# Fitting a helical minibinder to pyrroline-5-carboxylate reductase

How does a small helical protein grip a surface built largely from loops? This site on pyrroline-5-carboxylate reductase from Actinomycetes mixes exposed backbone, hydrophobic side chains and charges of both signs. Covering any polar group costs it water, so a binder has to offer something in return.

The target sequence: MNITIVGAGNMARGIATRALVGGHDVTITAKDPDKAVQLADELSEQDHGGQVAAGDESALDRADIVVLAVPFAAAEQLAASYGPRLGGKVLIDISNPVDGTLDALVVNPGTSAAERIAAAAGEQVRVVKAFNTTFATTLVSGHVGGTALDVFLAGDDEATRKEVADLVASGELNPVDVGALKHARELEGFQLLHMALQIREGGHNWASTIKSVAP

The starting binder: STPEEEEQQEKKDAVQAALELLANGPEEKMRQTAKYWMDQKLQMPNVDELVQEVKDIAEEHGVDLEEFGIEFN

Modelled complex:
């Protein structure tokens, strides 16, 4: 598949790494083109199954899946801007709508960042919440303590959730389908707690992961 | 560069200075929160929102940014 990742930060690196392990072709695009080139060059030096390059916004037109690997405020603005050209495509929201002290969400309990991004993108864009409960450093390796990361998936279209689950599984991660997009509310809230575990005294220093453990 | 571009760059420089200060502060929560926003700042399209996040961190932890020569206006 052709995957376009918007953003060139640490989450973009982690998600791109998993997509390349899965044999997908990745285009990195970012507001700062030099950062996109730097990340693409870094990733191309690794022995992956897929190809990676930096590109501009024309990559959106060729993409099967677009990932907004940017903070919530940026993601909502980009969803509104990109929406008209993303009709029928999959858009992955990875954001967490946290406040500056990482103690609360900036969205009301009756909605989510994912739902606001879907509204901004428009009805023709197939939005999936994914990757928001993972920390970037853990995505590069794909595991914590020898156990593959779980990636929780929420979206309104079942076929779209399966397409994203296949992307996740191809990257040697464990997809966990939690159903409708409204469940992004719970994923965002749980990740707020997960962040709290990092920032308290004796915390996990951004190296833990959330898993569903079953027999 | 235009006056608007210079104003935006001054805000970005002030945000970077503030985040560096907070990342080296005495409280673990302050340091970890600042490190989170240092990672996020490159992706934010609106520097004014990032200024507000930094001000919120400083206020929460009782840090007076002006005492350290950091101003946003």
């Amino acid at each position: 598949m052709n995957i376009t990742i918007v953003g060139a930060g640490n989450m973009a690196r982690g998600i791109a790494t998993r997509a390349l392990v899965g044999g997908h072709d990745v285009t990195i695009t970012a507001k700062d083109p030099d950062k996109a080139v730097q990340l693409a060059d870094e990733l191309s030096e690794q022995d992956h199954g897929g190809q990676v390059a930096a590109g501009d916004e024309s990559a959106l037109d060729r993409a099967d899946i677009v990932v907004l690997a940017v903070p919530f405020a940026a993601a909502e603005q980009l969803a509104a801007s990109y929406g008209p050209r993303l009709g029928g495509k999959v858009l992955i929201d990875i954001s967490n709508p946290v406040d500056g002290t990482l103690d609360a969400l900036v969205v009301n309990p009756g909605t989510s960042a994912a739902e606001r991004i879907a509204a901004a993108a428009g009805e023709q864009v197939r939005v999936v919440k994914a990757f928001n409960t993972t920390f970037a450093t853990t995505l590069v390796s794909g595991h914590v303590g020898g156990t593959a990361l779980d990636v929780f998936l929420a979206g309104d279209d079942e076929a779209t959730r399966k397409e994203v689950a296949d992307l996740v599984a191809s990257g040697e991660l464990n997809p966990v389908d939690v159903g409708a997009l409204k469940h992004a509310r719970e994923l965002e809230g749980f990740q707020l707690l997960h962040m709290a575990l990092q920032i308290r005294e004796g915390g996990h220093n951004w190296a833990s992961t959330i898993k569903s453990v079953a027999p | 560069s235009t006056p608007e571009e210079e104003e935006q760059q001054e805000k970005k420089d002030a945000v970077q200075a503030a985040l560096e200060l907070l990342a080296n502060g005495p409280e673990e929560k302050m340091r970890q929160t600042a490190k989170y926003w240092m990672d996020q700042k490159l992706q934010m399209p609106n520097v004014d929102e990032l200024v507000q996040e930094v001000k919120d961190i400083a206020e929460e932890h009782g840090v007076d940014l002006e005492e350290f020569g950091i101003e946003f206006n």

However plausible they seem, all the structures and binding effects here are computed predictions, not measurements. Each trial mutates the running best, initially the starting binder.

## Trial 1: Q32L

Would you expect Q32L to destabilise the complex?

Prediction: Yes, the complex is likely destabilised. Leucine replaces an amide with hydrocarbon in the binder's second helix. Neither design docks convincingly, so contacts cannot tell us why. We keep Gln32.

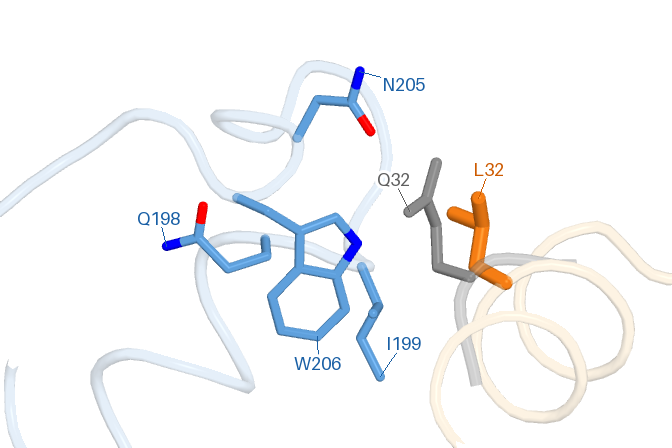
Q32L near target Gln198, Ile199, Asn205 and Trp206, with the old side chain gray, the new one orange and target residues blue. Throughout, dashed lines are the polar contacts of just the one model drawn; the discussion ignores those that don't recur across predictions.

## Trial 2: Q43D/E53I

Does Q43D/E53I tend to improve or spoil binding?

Prediction: It greatly improves modelled binding, and the binder now docks in a definite way. Asp43, in helix 2, hydrogen-bonds to the backbone of target Ala8 and Gly9 and rests against Val70. In helix 3, Ile53 lies on target Gly100, where the absence of a side chain allows close approach. We cannot divide the credit, and both mutations carry forward.

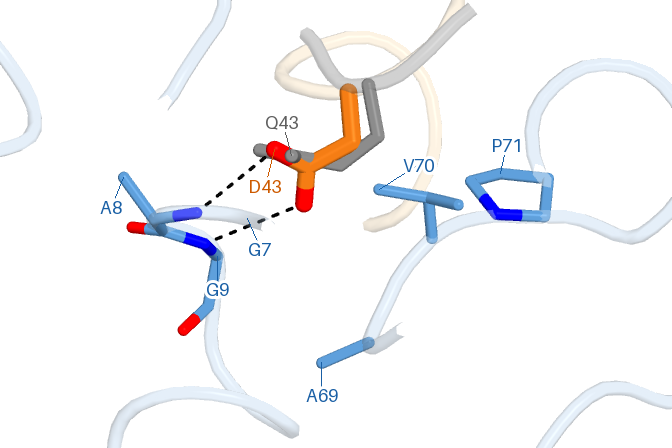
Q43D beside target Ala8, Gly9 and Val70.

## Trial 3: K29W

How does K29W compare with the running best in affinity?

Prediction: Its computed affinity falls far short. Lys29, in helix 2, leans on target Ile199, and their backbones share a hydrogen bond. With tryptophan, no reliable docking remains, perhaps because the rigid ring fits poorly where a flexible chain lay. Lys29 stays.

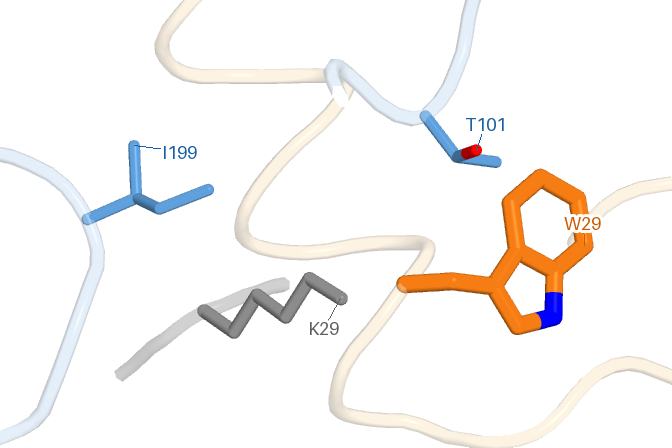
K29W, overlaid on the earlier design's pose, near target Thr101 and Ile199.

## Trial 4: E49V

Should E49V make the complex less stable?

Prediction: Yes, likely much less. Glu49, in helix 3, only grazes target Ala73, yet the valine variant has no dependable placement. So slight a contact does not explain the loss, though valine's reluctance to form helices might contribute. We keep Glu49.

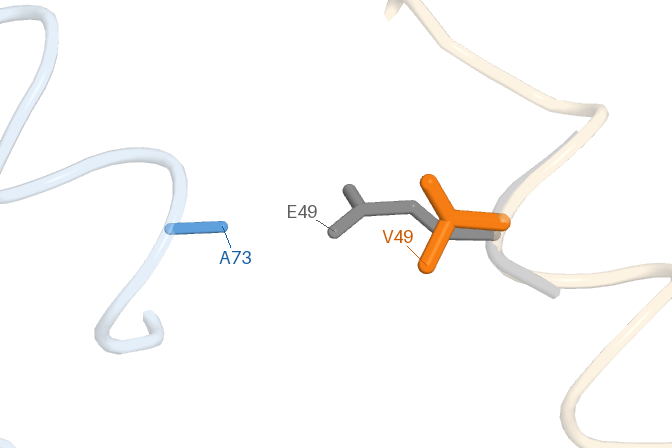
E49V, overlaid on the earlier design's pose, near target Ala73.

## Trial 5: Q32S

Will Q32S help binding or hurt it?

Prediction: It is expected to hurt badly. Binder Gln32 lies against target Ile199 and hydrogen-bonds to Asn205 and Trp206, whereas serine leaves the docking uncertain. Recalling leucine, we can infer that this position needs both reach and polarity. Gln32 remains.

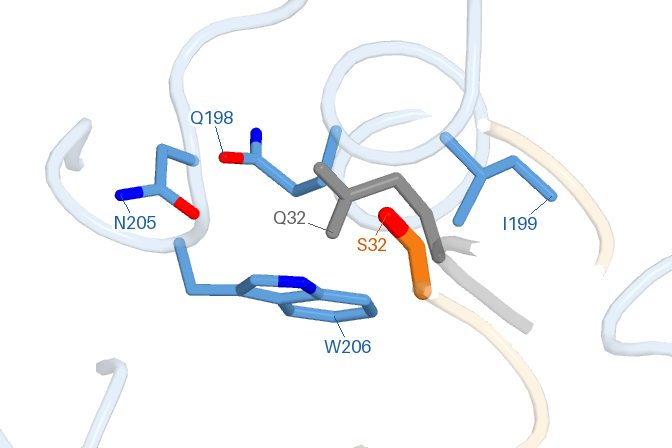
Q32S near target Ile199, Asn205 and Trp206.

## Trial 6: L42D

Where does L42D stand against the running best?

Prediction: It comes out ahead in modelled affinity. Leu42, in helix 2, rests against target Lys35. Aspartate keeps that contact and adds a salt bridge, which plausibly outweighs the loss of a hydrogen bond between the binder's own Lys35 and target Asn205. Asp42 carries forward.

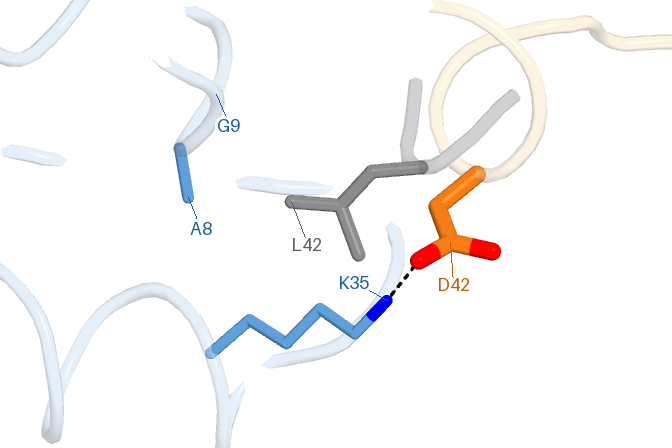
L42D with target Ala8, Gly9 and Lys35.

## Trial 7: I53R/E60P

Would you expect I53R/E60P to destabilise the complex?

Prediction: Yes, probably severely. Arg53 still meets target Gly100, as isoleucine does, but Pro60 retains little of glutamate's contact with target Thr101. Proline lacks a backbone NH and may disrupt helix 3, although this pairing cannot isolate the cause. Neither mutation is kept.

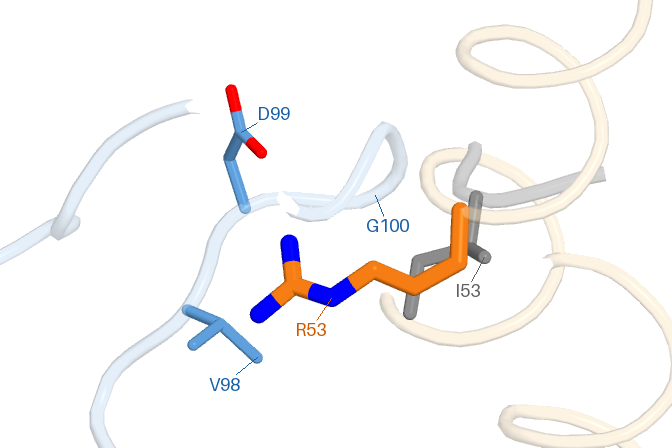
I53R near target Val98, Asp99 and Gly100.

## Trial 8: D42N/M44F

Does D42N/M44F improve or spoil binding?

Prediction: It spoils computed binding by a wide margin. Neutral Asn42 loses the salt bridge and scarcely reaches target Lys35. In the binder's loop, Phe44 sits on target Pro71 as methionine does. Elsewhere, binder Tyr36 parts from target Val98, Gln40 from Pro71, and Lys29 loses its backbone bond to Ile199. Either mutation could be responsible, and both are dropped.

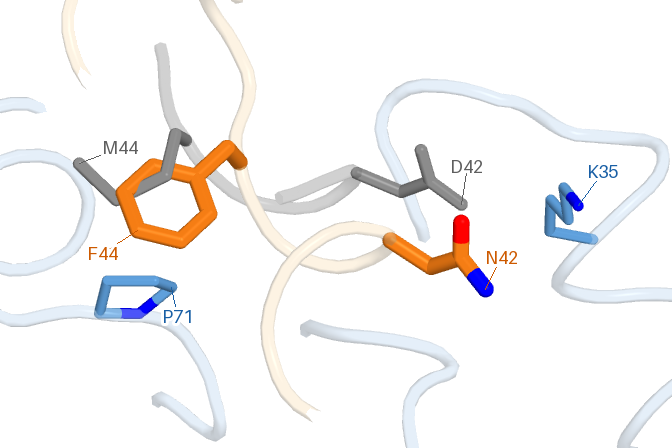
D42N/M44F with target Lys35 and Pro71.

## Trial 9: I53L

How does the affinity of I53L compare with the running best's?

Prediction: It is expected to fall short. Both isomers contact target Gly100, and binder Lys35 even gains contacts with target Asn205 and Trp206, so the contacts leave this unexplained. Isoleucine's branching may simply fit the loop better. Ile53 stays.

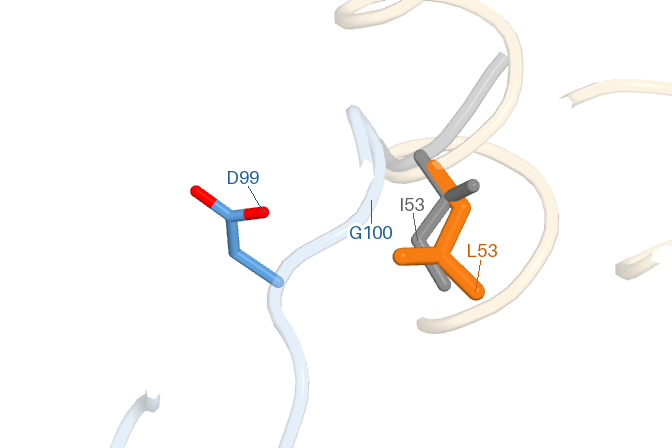
I53L beside target Asp99 and Gly100.

## Trial 10: P45D

Is P45D likely to destabilise the complex?

Prediction: No, stability likely stays about the same. Pro45, in the binder's loop, nestles against target Ala73, Ala74 and Gln77. Aspartate instead forms a salt bridge with target Lys31, apparently an even trade. The running best keeps Pro45.

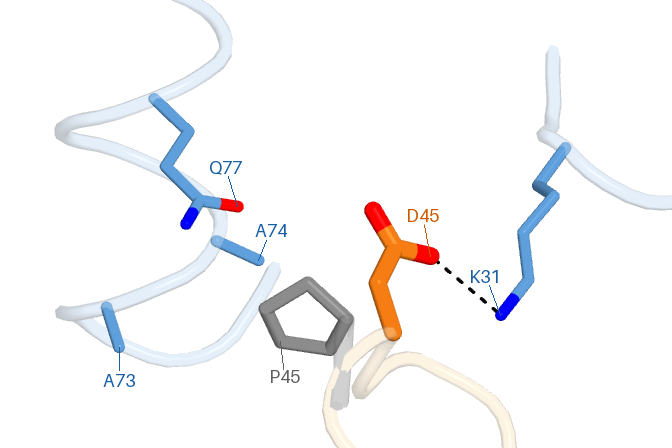
P45D among target Lys31, Ala73, Ala74 and Gln77.

## Trial 11: I57H

Would I57H strengthen or weaken binding?

Prediction: It sharply weakens modelled binding. Ile57, in helix 3, brushes target Gly100 and Thr101, while histidine finds no lasting partner there. That small difference hardly explains the result; perhaps isoleucine also supports the binder's own fold. We retain it.

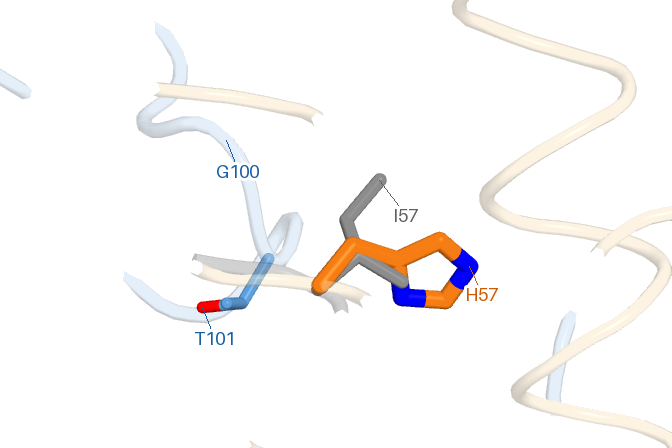
I57H near target Gly100 and Thr101.

## Trial 12: E28K

How does E28K measure up to the running best?

Prediction: It outperforms it in computed affinity. Glu28, in helix 2, touches target Arg200 and Glu201, putting two negative charges together. Lysine keeps those neighbours, reaches target Ile199, and hydrogen-bonds to Asn205 and the Arg200 backbone. Exchanging repulsion for hydrogen bonds probably explains the gain.

Nearby, binder Lys29 trades its backbone bond for a salt bridge to target Asp103, a charge that binder Glu60 now also approaches, and binder Gln32 releases target Asn205. Lys28 carries forward.

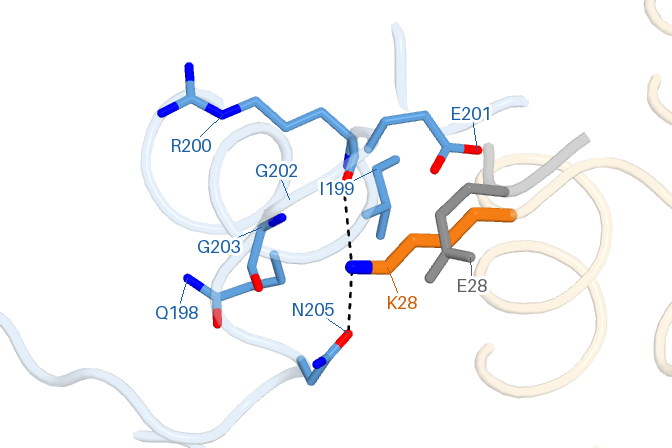
E28K beside target Ile199, Arg200, Glu201 and Asn205.

## Trial 13: K29N

Do you expect K29N to destabilise the complex?

Prediction: Yes, it likely does. Asn29 stays against target Ile199 and restores the backbone bond, but gives up the salt bridge to target Asp103. Together with tryptophan's result, this suggests that a long, flexible, positive side chain suits the position. Lys29 stays.

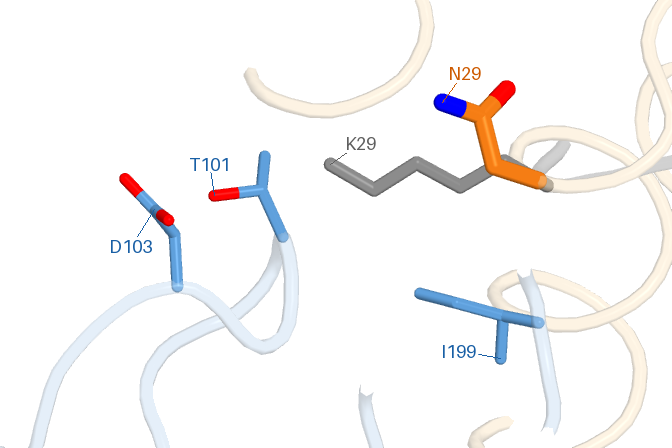
K29N with target Thr101, Asp103 and Ile199.

## Trial 14: K28R

Does K28R tend to improve or spoil binding?

Prediction: It seems to do neither in the model. Arg28 preserves the hydrogen bonds to target Arg200 and Asn205, adds one to the Gln198 backbone, and shifts its packing to Glu201 and Gly203. Binder Gln32 meanwhile loses packing against target Trp206. Either long, positive donor appears to serve, and we keep Lys28.

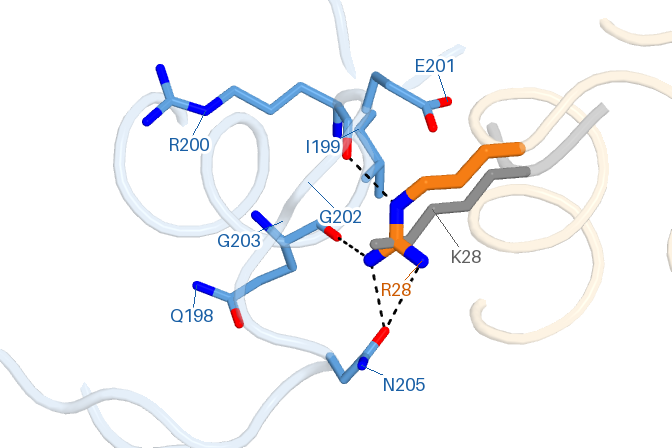
K28R near target Gln198, Arg200, Glu201, Gly203 and Asn205.

## Trial 15: D42W

Where does D42W rank beside the running best?

Prediction: Its expected affinity is lower. Trp42 only skims target Lys31 and Lys35 and cannot form aspartate's salt bridge. A new hydrogen bond from the backbone of binder Met44 to target Lys31 apparently fails to compensate. As with leucine, bulk seems a poor substitute for charge, so Asp42 remains.

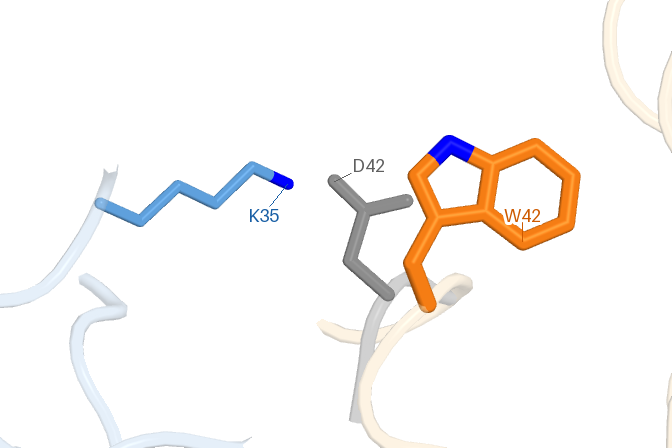
D42W beside target Lys35.

## Trial 16: P45I/D56L

Would P45I/D56L leave the complex less stable?

Prediction: Yes, it likely would. Ile45 keeps proline's contacts with target Ala74 and Gln77 but loses Ala73. Leu56, in helix 3, grazes target Thr101 just as aspartate does. Poorer loop packing or exposed hydrocarbon could be the cost; we cannot separate them, and keep neither mutation.

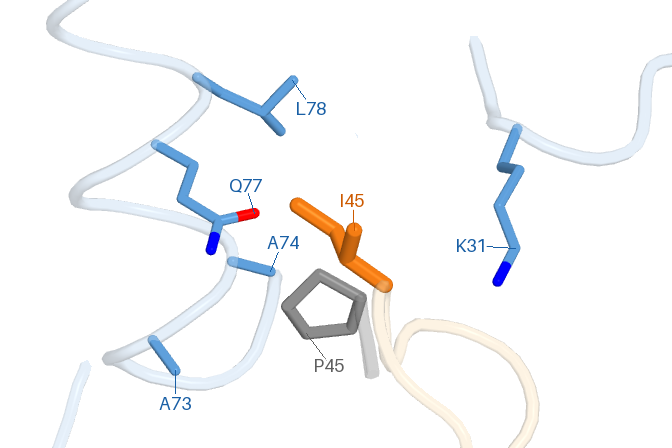
P45I near target Ala73, Ala74 and Gln77.

## Trial 17: D43M

Will D43M help or hinder binding?

Prediction: Modelled binding hardly changes. In this background Asp43 simply rests on target Val70 and Pro71, and methionine does likewise, suggesting that charge is dispensable here. Binder Asp39 loses its hydrogen bond to target Asn10, and binder Lys29 its bridge to target Asp103, so that bridge alone may not explain lysine's advantage. Asp43 stays.

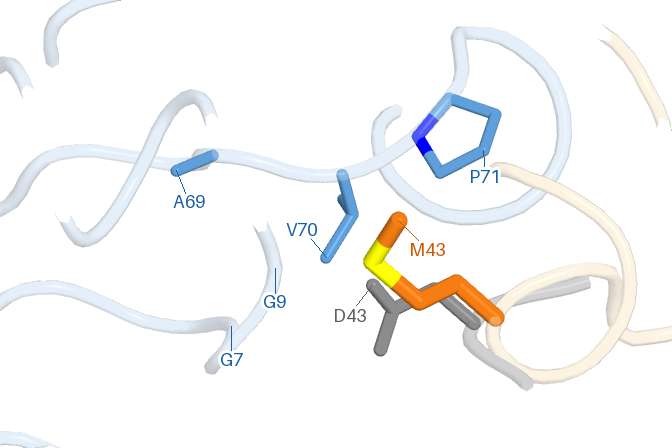
D43M beside target Val70 and Pro71.

## Trial 18: Q32I/D43A

How does Q32I/D43A compare with the running best?

Prediction: It falls far short in computed affinity. Ala43 still meets target Val70 and Pro71. Ile32 retains contact with target Ile199 and Trp206 but lacks glutamine's hydrogen bond to the latter, and binder Lys28 loses packing against target Arg200 and Glu201 and its bond to Asn205. Earlier trials make position 32 the likelier cause, without proving it. Both mutations are dropped.

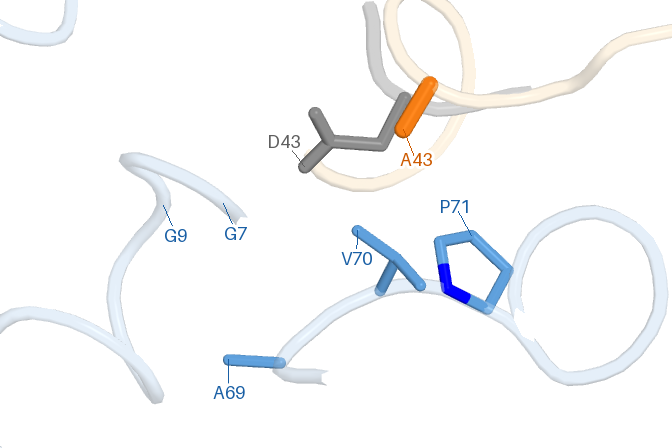
D43A near target Gly9, Val70 and Pro71.

## What does this target want from a binder?

The overall best carries E28K/L42D/Q43D/E53I and is predicted to bind far better than the start.

Its sequence: STPEEEEQQEKKDAVQAALELLANGPEKKMRQTAKYWMDQKDDMPNVDELVQIVKDIAEEHGVDLEEFGIEFN

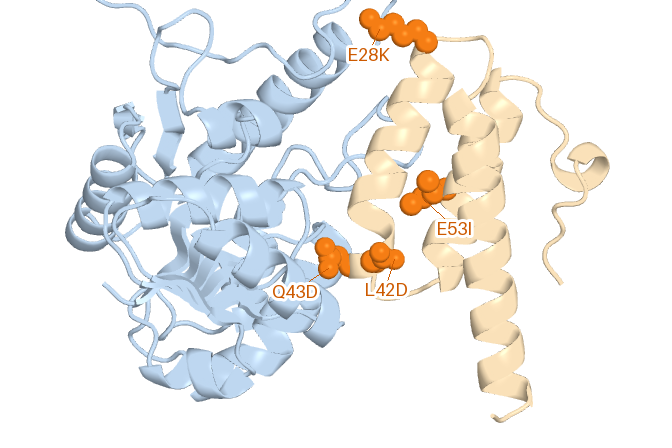
The whole final complex, with the target pale blue, the binder pale orange and the side chains that differ from the start as orange spheres.

The predictions favor an interface carried mainly by binder helix 2. At one end, they prefer lysine or arginine at position 28 near target Glu201, lysine at 29, and glutamine at 32, which can both touch target Ile199 and hydrogen-bond to Trp206. At the other, they prefer aspartate at 42, facing target Lys35, while 43 accepts aspartate or methionine. In between, binder Tyr36 and Trp37 lay aromatic rings around target Leu102, though no trial tests them.

In the binder's loop, position 45 works equally with proline's packing or aspartate's salt bridge. In helix 3, the predictions favor isoleucine at 53 and 57, near target Gly100, and keeping Glu49.

They argue against an acid at 28, an uncharged residue at 29 or 42, a short or nonpolar one at 32 and, less certainly, proline within helix 3. They also caution against treating lightly touching positions, such as 49 and 57, as free to change.